User: The target is ubiquinone biosynthesis O-methyltransferase from Alphaproteobacteria.

Target sequence: MPNKDNVNKNEIKKFSDLAEEWWNESGKFKPLHDINPIRIKYIKENLINYFNIKNTTSKPLANLKILDIGCGGGLLSVPMARLGADITGIDPSEKNIKIAKQYIKENNIKVDYQCTSTTKLIKTYSNKFDIVLNMEVVEHVDNLEDFLFECSKLVKKNGIIFISTMNKTLKSLIQAKFAAEYILRWLPIGTHDWNKFVKPEELIRIMDNNDFKILDIKGMSYNLIKKEWFLSDKLDVNYLVCFIK

Starting nanobody, numbered sequentially along the chain: QVQLQESGGGLVQAGGSLRLSCAASGNILFINRMGWYRQAPGKERELVASILGIVKTDYADSVKGRFTISRDNAKNTVYLQMNSLKPEDTAVYYCAAKQFEIDPDTYRVTLGTFYWGQGTQVTVSS

The two are predicted to dock like this:
């Protein structure tokens, strides 16, 4: 009979191989790796400024509790943990969570990953987080207002929520095919629906109704000469926004 | 379209303290900077203290260590705690704010002009 150790070894190797593929900067997930540095920069700089953190330590986010909604394989959760944050990552995909857990086990990183939803999480985690990351998620939810209300219940008073998403413009419609191929692969059988893209003025209105004030907003633009992404004042395709409760 | 309402000015003896408040209201999309300026008779308006973005503070050299600016983001309100007041601090104190604007056609973010309050008199007697 096959040894239980052999079956366990095959399962471990399966998710180890998937974690290696996910974290290969030149592989299938290259588009996510390409934008990740500017997303990390945006989050880090705003948190340092807001909490008046002295940026003289390798762990500037120590003592901050962060929730990463739609964490996927952990491309944002892991950097936040390395910066010292107490990070919880949630994703509805059991496969993504297993991949993320395997990676942190192999690399000795502490992240609390859960296969769950915001609807379930608010039952036990009301007002528990200093920061909520809602990166590339809002365009894929069925009811935007209900989802953002749930997110608002997870954030402490004077806490921060970061949201990034596509803008609803003609330019973003043209680029949606590109984004679906490179950036938004965590959604089930995910077709991009441009009609679900959210204009920044609509997002700001909804968040204001949840008692959040906008603190900063930027776009992500691509420099064709330098072949790199950068933060810009153009929101015509996409935007990153920082809200305070 | 943004209105700034100051309060807390008045007459105080040297060495005393005052706390100024400024509340922003109206069509507020996104306030980038709030702060306090002052203008003594015959002088130009000068920066006293400001908060840029989330928490970045900036102070005039003449008030460092004596004045503290703080912000209540939920109320869009900024405060100036003025301690160890000197006769040289006598001025009209103005609240100022700048907000970002989003062009509805191009979606370019721009930094708007300053909005100013009406001012509140602070008089420090010797």

Expert: All structures and binding outcomes here are computed, and none has been measured experimentally.

User: What do p.Gly53Asn and p.Ile102Val do to the starting nanobody?

Expert: Predicted affinity is about unchanged, so the starting design remains the parent, the best design so far. Binder position 53, in CDR2, makes no lasting contact as Gly or Asn. In CDR3, Ile102 rests against target Leu235, whereas Val102 meets target Ile204 in a different pose, trading one hydrophobic partner for another.

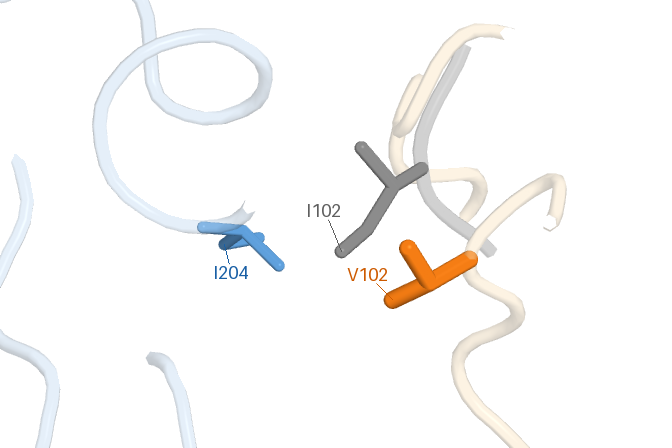
p.Ile102Val near target Ile204, with the old binder laid onto the new pose; old side chains are gray, new ones orange and target residues blue. Each close-up shows one of several predicted models, with close polar atoms joined by dashes; the text goes by what most predictions agree on, which may be fewer bonds.

User: How about p.Val55Ala with p.Ile102Thr?

Expert: The pair is predicted to destabilize the complex. The parent's CDR2 Val55 packs against target Tyr50, and its Ile102 against target Leu235. Ala is shorter and Thr more polar, so both hydrophobic contacts may suffer, but the variant has no reliable pose to inspect.

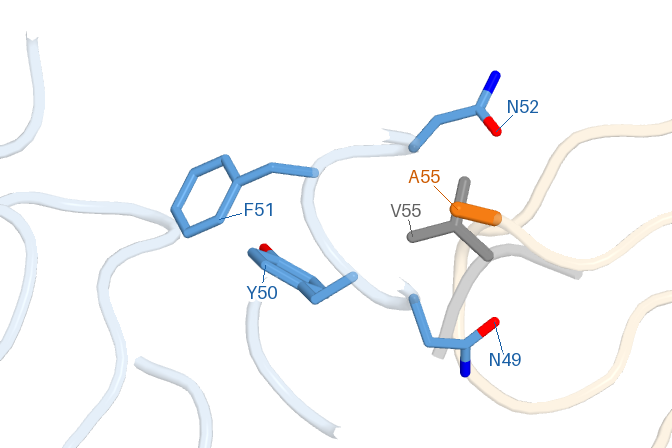
p.Val55Ala near target Asn49, Tyr50 and Phe51, with the variant laid onto the parent's pose.

User: What happens with p.Leu29Ser, p.Gly53Ser, p.Tyr107Val and p.Arg108Ala?

Expert: Predicted affinity falls, and the binding mode becomes uncertain. In the parent, CDR1 Leu29 only grazes the target and Arg108 lies against the like-charged target Lys234. CDR3 Tyr107, however, nestles among target Asn167, Thr169, Pro200, Glu201, Leu235 and Asp236, hydrogen bonding to Lys199 and Glu201. Its loss is a plausible cause, though not isolated.

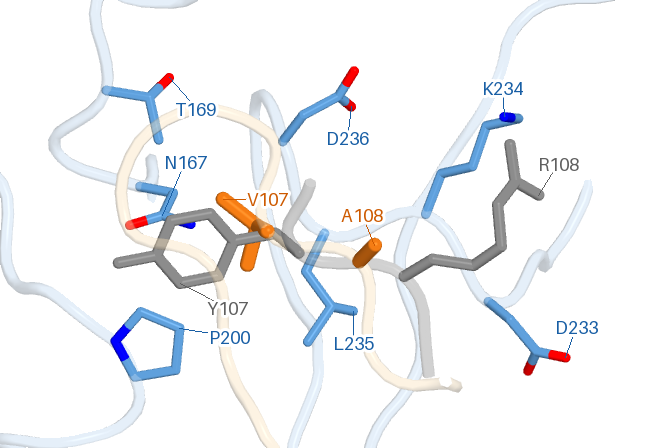
p.Tyr107Val and p.Arg108Ala with target Asn167, Thr169, Pro200, Lys234 and Leu235.

User: And p.Tyr107Val with p.Val109Ile?

Expert: This is expected to hurt, and no dependable pose emerges. The parent's Tyr107 and Val109 form backbone hydrogen bonds with target Leu235 and Asp233, respectively, and Val109 also packs against target Ile217. Changing their side chains may unsettle this close pairing of CDR3 with a target loop.

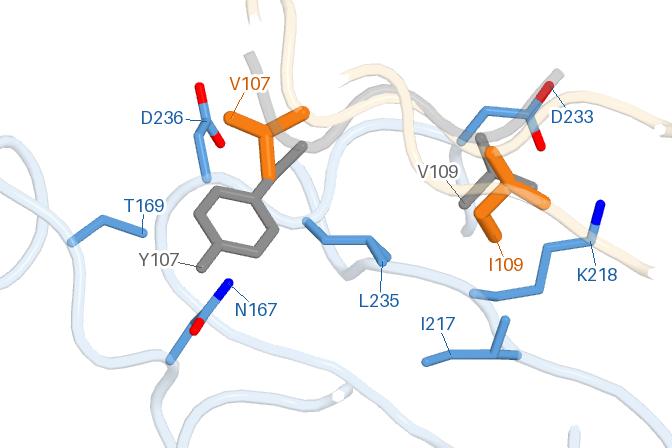
p.Tyr107Val and p.Val109Ile with target Asn167, Ile217, Asp233 and Leu235.

User: What about p.Phe30Ile and p.Gly53Leu?

Expert: Predicted affinity decreases. The parent's Phe30, in CDR1, lies on target Ile214, and Ile may cover that surface less well than a flat ring. Replacing Gly53 could also restrict the CDR2 backbone. With the new pose uncertain, both ideas are tentative.

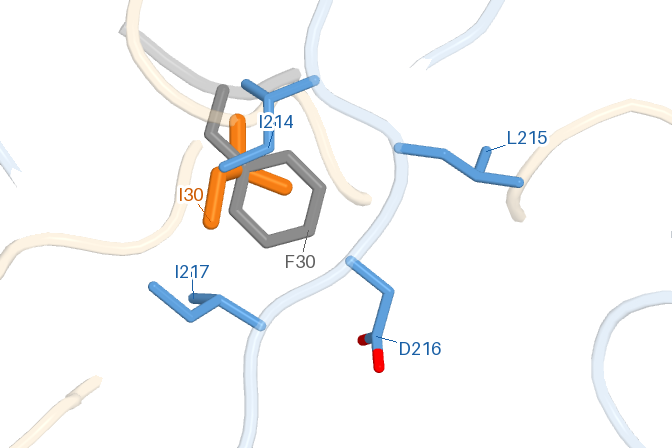
p.Phe30Ile beside target Ile214 through Ile217.

User: How does p.Ile54Leu with p.Tyr107Val fare?

Expert: It is predicted to destabilize the complex, leaving no trustworthy pose. Binder Ile54, in CDR2, merely brushes target Tyr50, and Leu is chemically similar. Val107 seems the likelier culprit, lacking the hydroxyl and reach that let Tyr engage target Lys199 and Glu201.

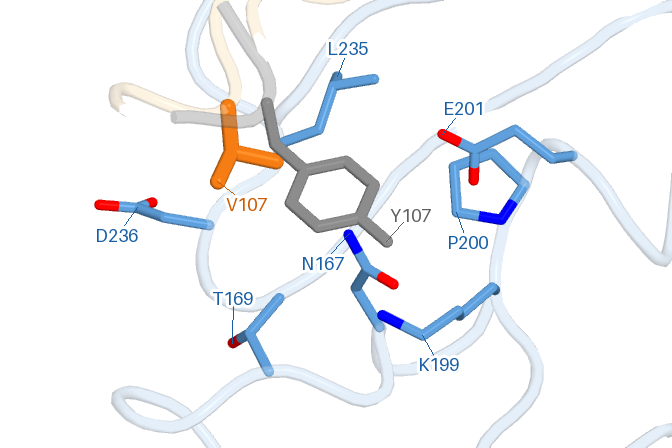
p.Tyr107Val with target Asn167, Thr169, Lys199 and Glu201.

User: What comes of p.Ile54Gln and p.Ile102Arg?

Expert: They are expected to hurt. Binder position 54 has little contact to lose, while Arg102 puts a long, charged side chain where Ile meets the hydrophobic target Leu235. That mismatch may matter, although the variant cannot be placed with confidence.

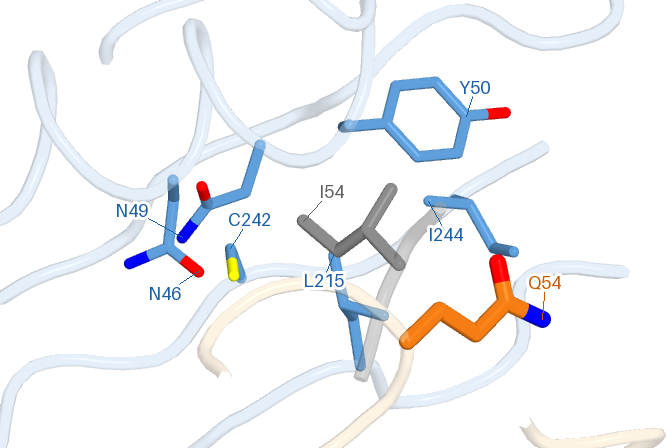
p.Ile54Gln near target Asn49, Tyr50, Leu215 and Ile244.

User: And p.Phe30Ile with p.Val55Gly?

Expert: Predicted affinity falls, again without a settled pose. The binder gives up both the ring on target Ile214 and the side chain on target Tyr50. As with Ala55, less hydrophobic bulk may be the trouble, but neither mutation is tested alone.

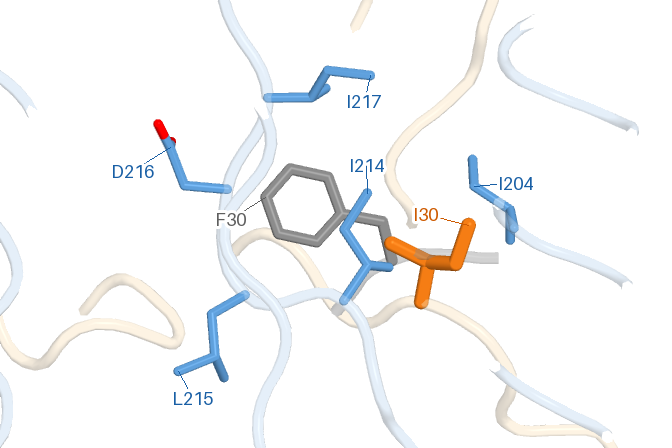
p.Phe30Ile with target Ile204, Ile214 and Leu215.

User: What if p.Phe30Ile is paired with p.Tyr107Val?

Expert: The combination is predicted to destabilize the complex, and its pose is unresolved. It removes the binder's aromatic rings from target Ile214 and from the site around target Pro200. Small branched side chains probably fill these places poorly.

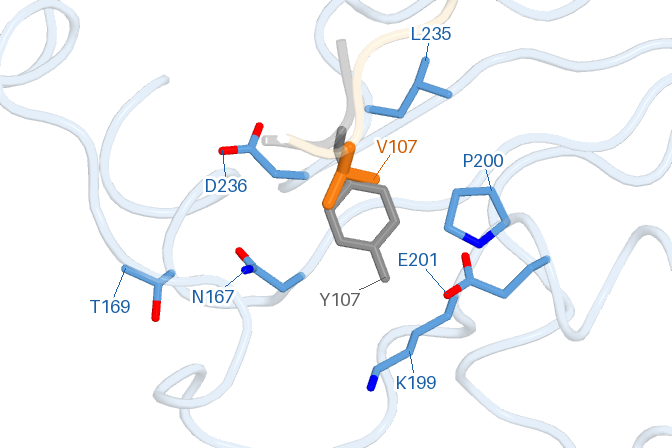
p.Tyr107Val with target Lys199, Pro200, Glu201 and Leu235.

User: What do p.Val55Ile and p.Phe100Tyr do?

Expert: Predicted affinity rises sharply, and this variant becomes the parent. Binder Ile55 keeps the contact with target Tyr50 using a larger side chain. In CDR3, Phe100 hardly reaches target Asp216, but Tyr100 hydrogen bonds to it and packs along target Ile214, Asp216 and Ile217. The added hydroxyl plausibly anchors the ring, though the mutations share the credit. Binder Phe30 also moves from target Ile214 to Glu201, and binder Leu29 gains target Arg205 and Asp208.

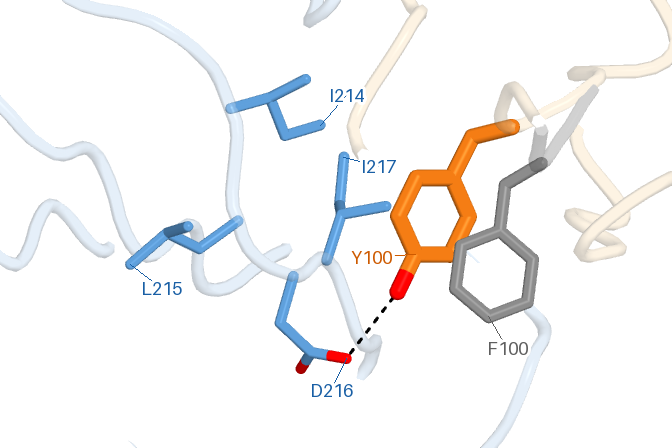
p.Phe100Tyr beside target Ile214 through Ile217.

User: On that parent, what about p.Tyr100Arg, p.Ile102Val, p.Tyr107Met and p.Val109Leu?

Expert: Predicted affinity decreases greatly, with no credible pose. Both CDR3 tyrosines disappear, one bonded to target Asp216 and the other to target Lys199. Flexible Arg and Met probably cannot reproduce their ring packing, and the changes at binder positions 102 and 109 may disturb contact with target Leu235.

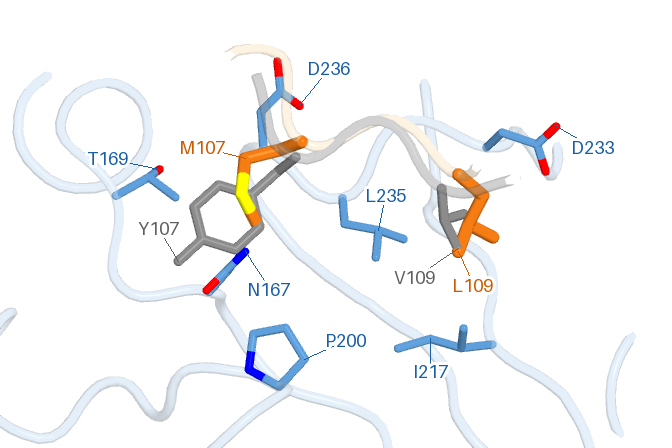
p.Tyr107Met and p.Val109Leu with target Asn167, Pro200, Asp233 and Leu235.

User: How about p.Tyr100Gln with p.Arg108Ala?

Expert: These are expected to hurt badly. Binder Gln100 holds no steady contact where Tyr engages target Ile214, Asp216 and Ile217, suggesting that polarity alone is insufficient. In this parent, Arg108 forms a salt bridge with target Asp233, which Ala only skims. CDR1 also reverts: Phe30 returns to target Ile214, and Leu29 leaves target Arg205 and Asp208.

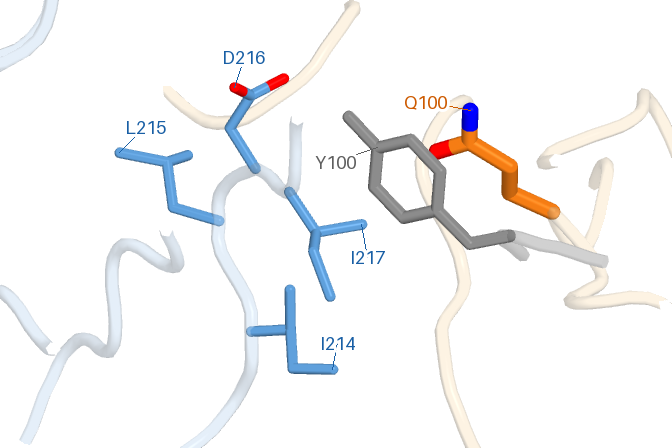
p.Tyr100Gln beside target Ile214 through Ile217.

User: What follows from p.Leu29Val, p.Asn32Asp, p.Leu52Phe and p.Tyr100Phe?

Expert: Predicted affinity falls steeply, and the pose is indeterminate. Binder Phe100 lacks the hydroxyl for target Asp216. The parent's Asn32, in CDR1, hydrogen bonds to the backbone of target Leu215, and Asp would bring a negative charge near that acidic neighbor. In CDR2, Phe52 could crowd target Leu215, while Val29 shortens the side chain on target Arg205 and Asp208. Any of these might contribute.

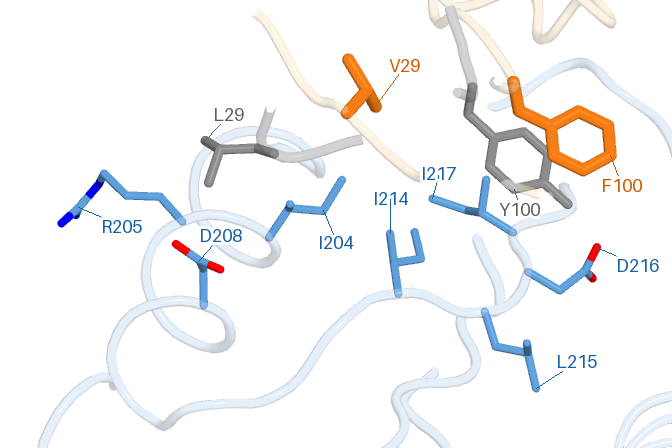
p.Tyr100Phe and p.Leu29Val with target Arg205, Asp208, Ile214 and Asp216.

User: And p.Leu29Ala, p.Ile54Thr, p.Lys98Arg and p.Arg108Asp?

Expert: Together they are predicted to stabilize the complex, making a new parent. Binder Ala29 retains target Arg205 and Asp208 despite its size. Thr54 turns a glancing contact with target Asn158 into a hydrogen bond, and Asp108 swaps the salt bridge with target Asp233 for one with Lys234. CDR3 position 98 stays out of contact. Elsewhere, binder Ile55 and framework Asn73 gain target Ile244, while binder Lys56 loses target Asn49 and Tyr50. The new polar pairings may explain the gain, but neither is isolated.

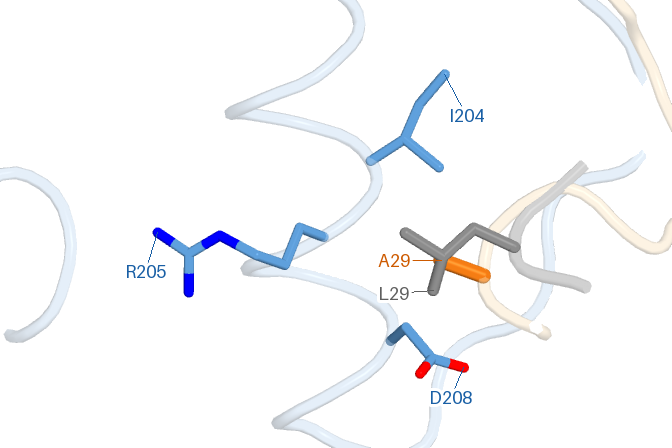
p.Leu29Ala with target Ile204, Arg205 and Asp208.

User: What about p.Leu52Tyr, p.Tyr100Ala, p.Tyr107Val and p.Asp108Ala?

Expert: They are predicted to destabilize the complex severely, and no convincing pose remains. The binder loses the rings and hydroxyls at 100 and 107, along with the charge that pairs with target Lys234. Tyr52 may also be too bulky where Leu fits against target Tyr50 and Leu215.

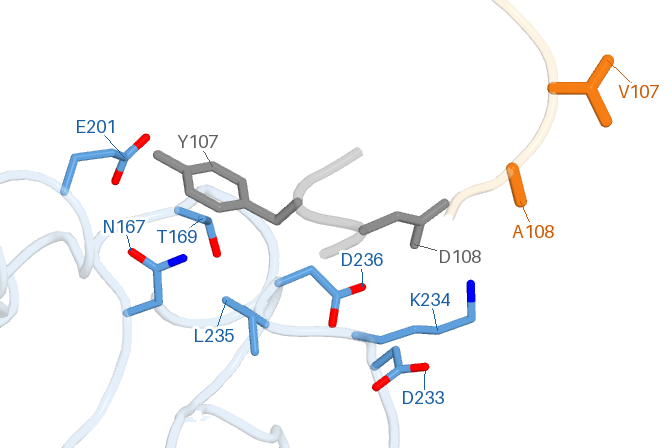
p.Tyr107Val and p.Asp108Ala near target Asn167, Glu201, Lys234 and Leu235, with the variant laid onto the parent's pose.

User: How do p.Arg33Ile and p.Thr110Arg fare?

Expert: Predicted affinity increases, so both are carried forward. Neither binder position 33 in CDR1 nor 110 in CDR3 touches the target steadily, before or after, and binder Asn73 loses its hydrogen bond to the backbone of target Ile244. The contacts do not explain the improvement.

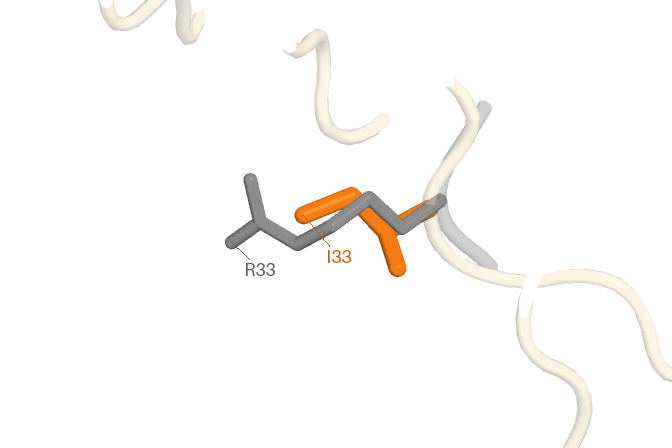
p.Arg33Ile, with no target residue near enough to draw.

User: What do p.Asn27Ser and p.Ala29Phe do?

Expert: They are expected to hurt considerably, so the parent stays. In CDR1, Asn27 hydrogen bonds to target Arg205, whereas Ser makes no lasting contact. Phe29 lies on target Ile204 and Ile214 instead of Arg205 and Asp208. Binder Phe30 loses target Glu201 and Arg205, and Tyr100 loses target Ile214, suggesting that the new ring displaces its neighbors.

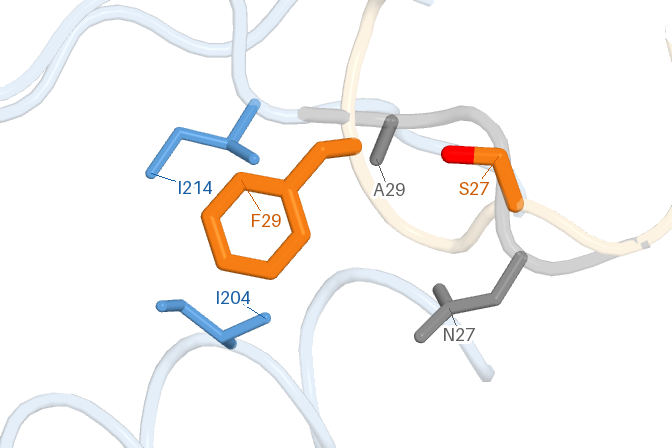
p.Ala29Phe and p.Asn27Ser with target Ile204 and Ile214, the old binder laid onto the new pose.

User: Which design is best overall?

Expert: The one carrying p.Leu29Ala, p.Arg33Ile, p.Ile54Thr, p.Val55Ile, p.Lys98Arg, p.Phe100Tyr, p.Arg108Asp and p.Thr110Arg. Its predicted affinity is far above the starting nanobody's, and its interface is modelled with confidence.

Its sequence: QVQLQESGGGLVQAGGSLRLSCAASGNIAFINIMGWYRQAPGKERELVASILGTIKTDYADSVKGRFTISRDNAKNTVYLQMNSLKPEDTAVYYCAARQYEIDPDTYDVRLGTFYWGQGTQVTVSS

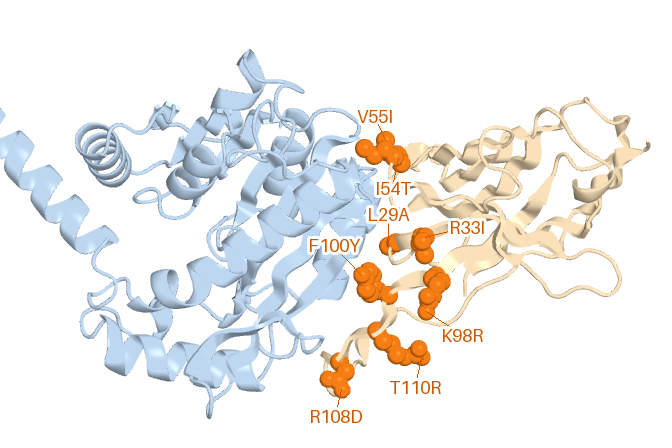
The whole final complex, with the target pale blue, the binder pale orange and side chains that differ from the start as orange spheres.

User: What does this target want from a binder?

Expert: The predictions favor a CDR3 with two tyrosines, each combining ring packing with hydrogen bonding: Tyr100 at target Ile214, Asp216 and Ile217, and Tyr107 at target Lys199, Pro200 and Glu201. Around them, hydrophobic Ile102 and Val109 meet target Leu235, and Asp108 pairs with target Lys234.

In CDR1, they favor Asn27 and a compact Ala29 at target Arg205, aromatic Phe30 on the same helix, and Asn32 at the backbone of target Leu215. In CDR2, they favor Leu52 on target Leu215, a small hydrogen-bonding Thr54 at target Asn158, and hydrophobic Ile55 on target Tyr50 and Phe51.

They disfavor replacing either tyrosine, shrinking binder positions 30 or 55, putting rings at 29 or 52, and making 102 polar or charged. Because every variant combines mutations, each single-position preference remains an inference.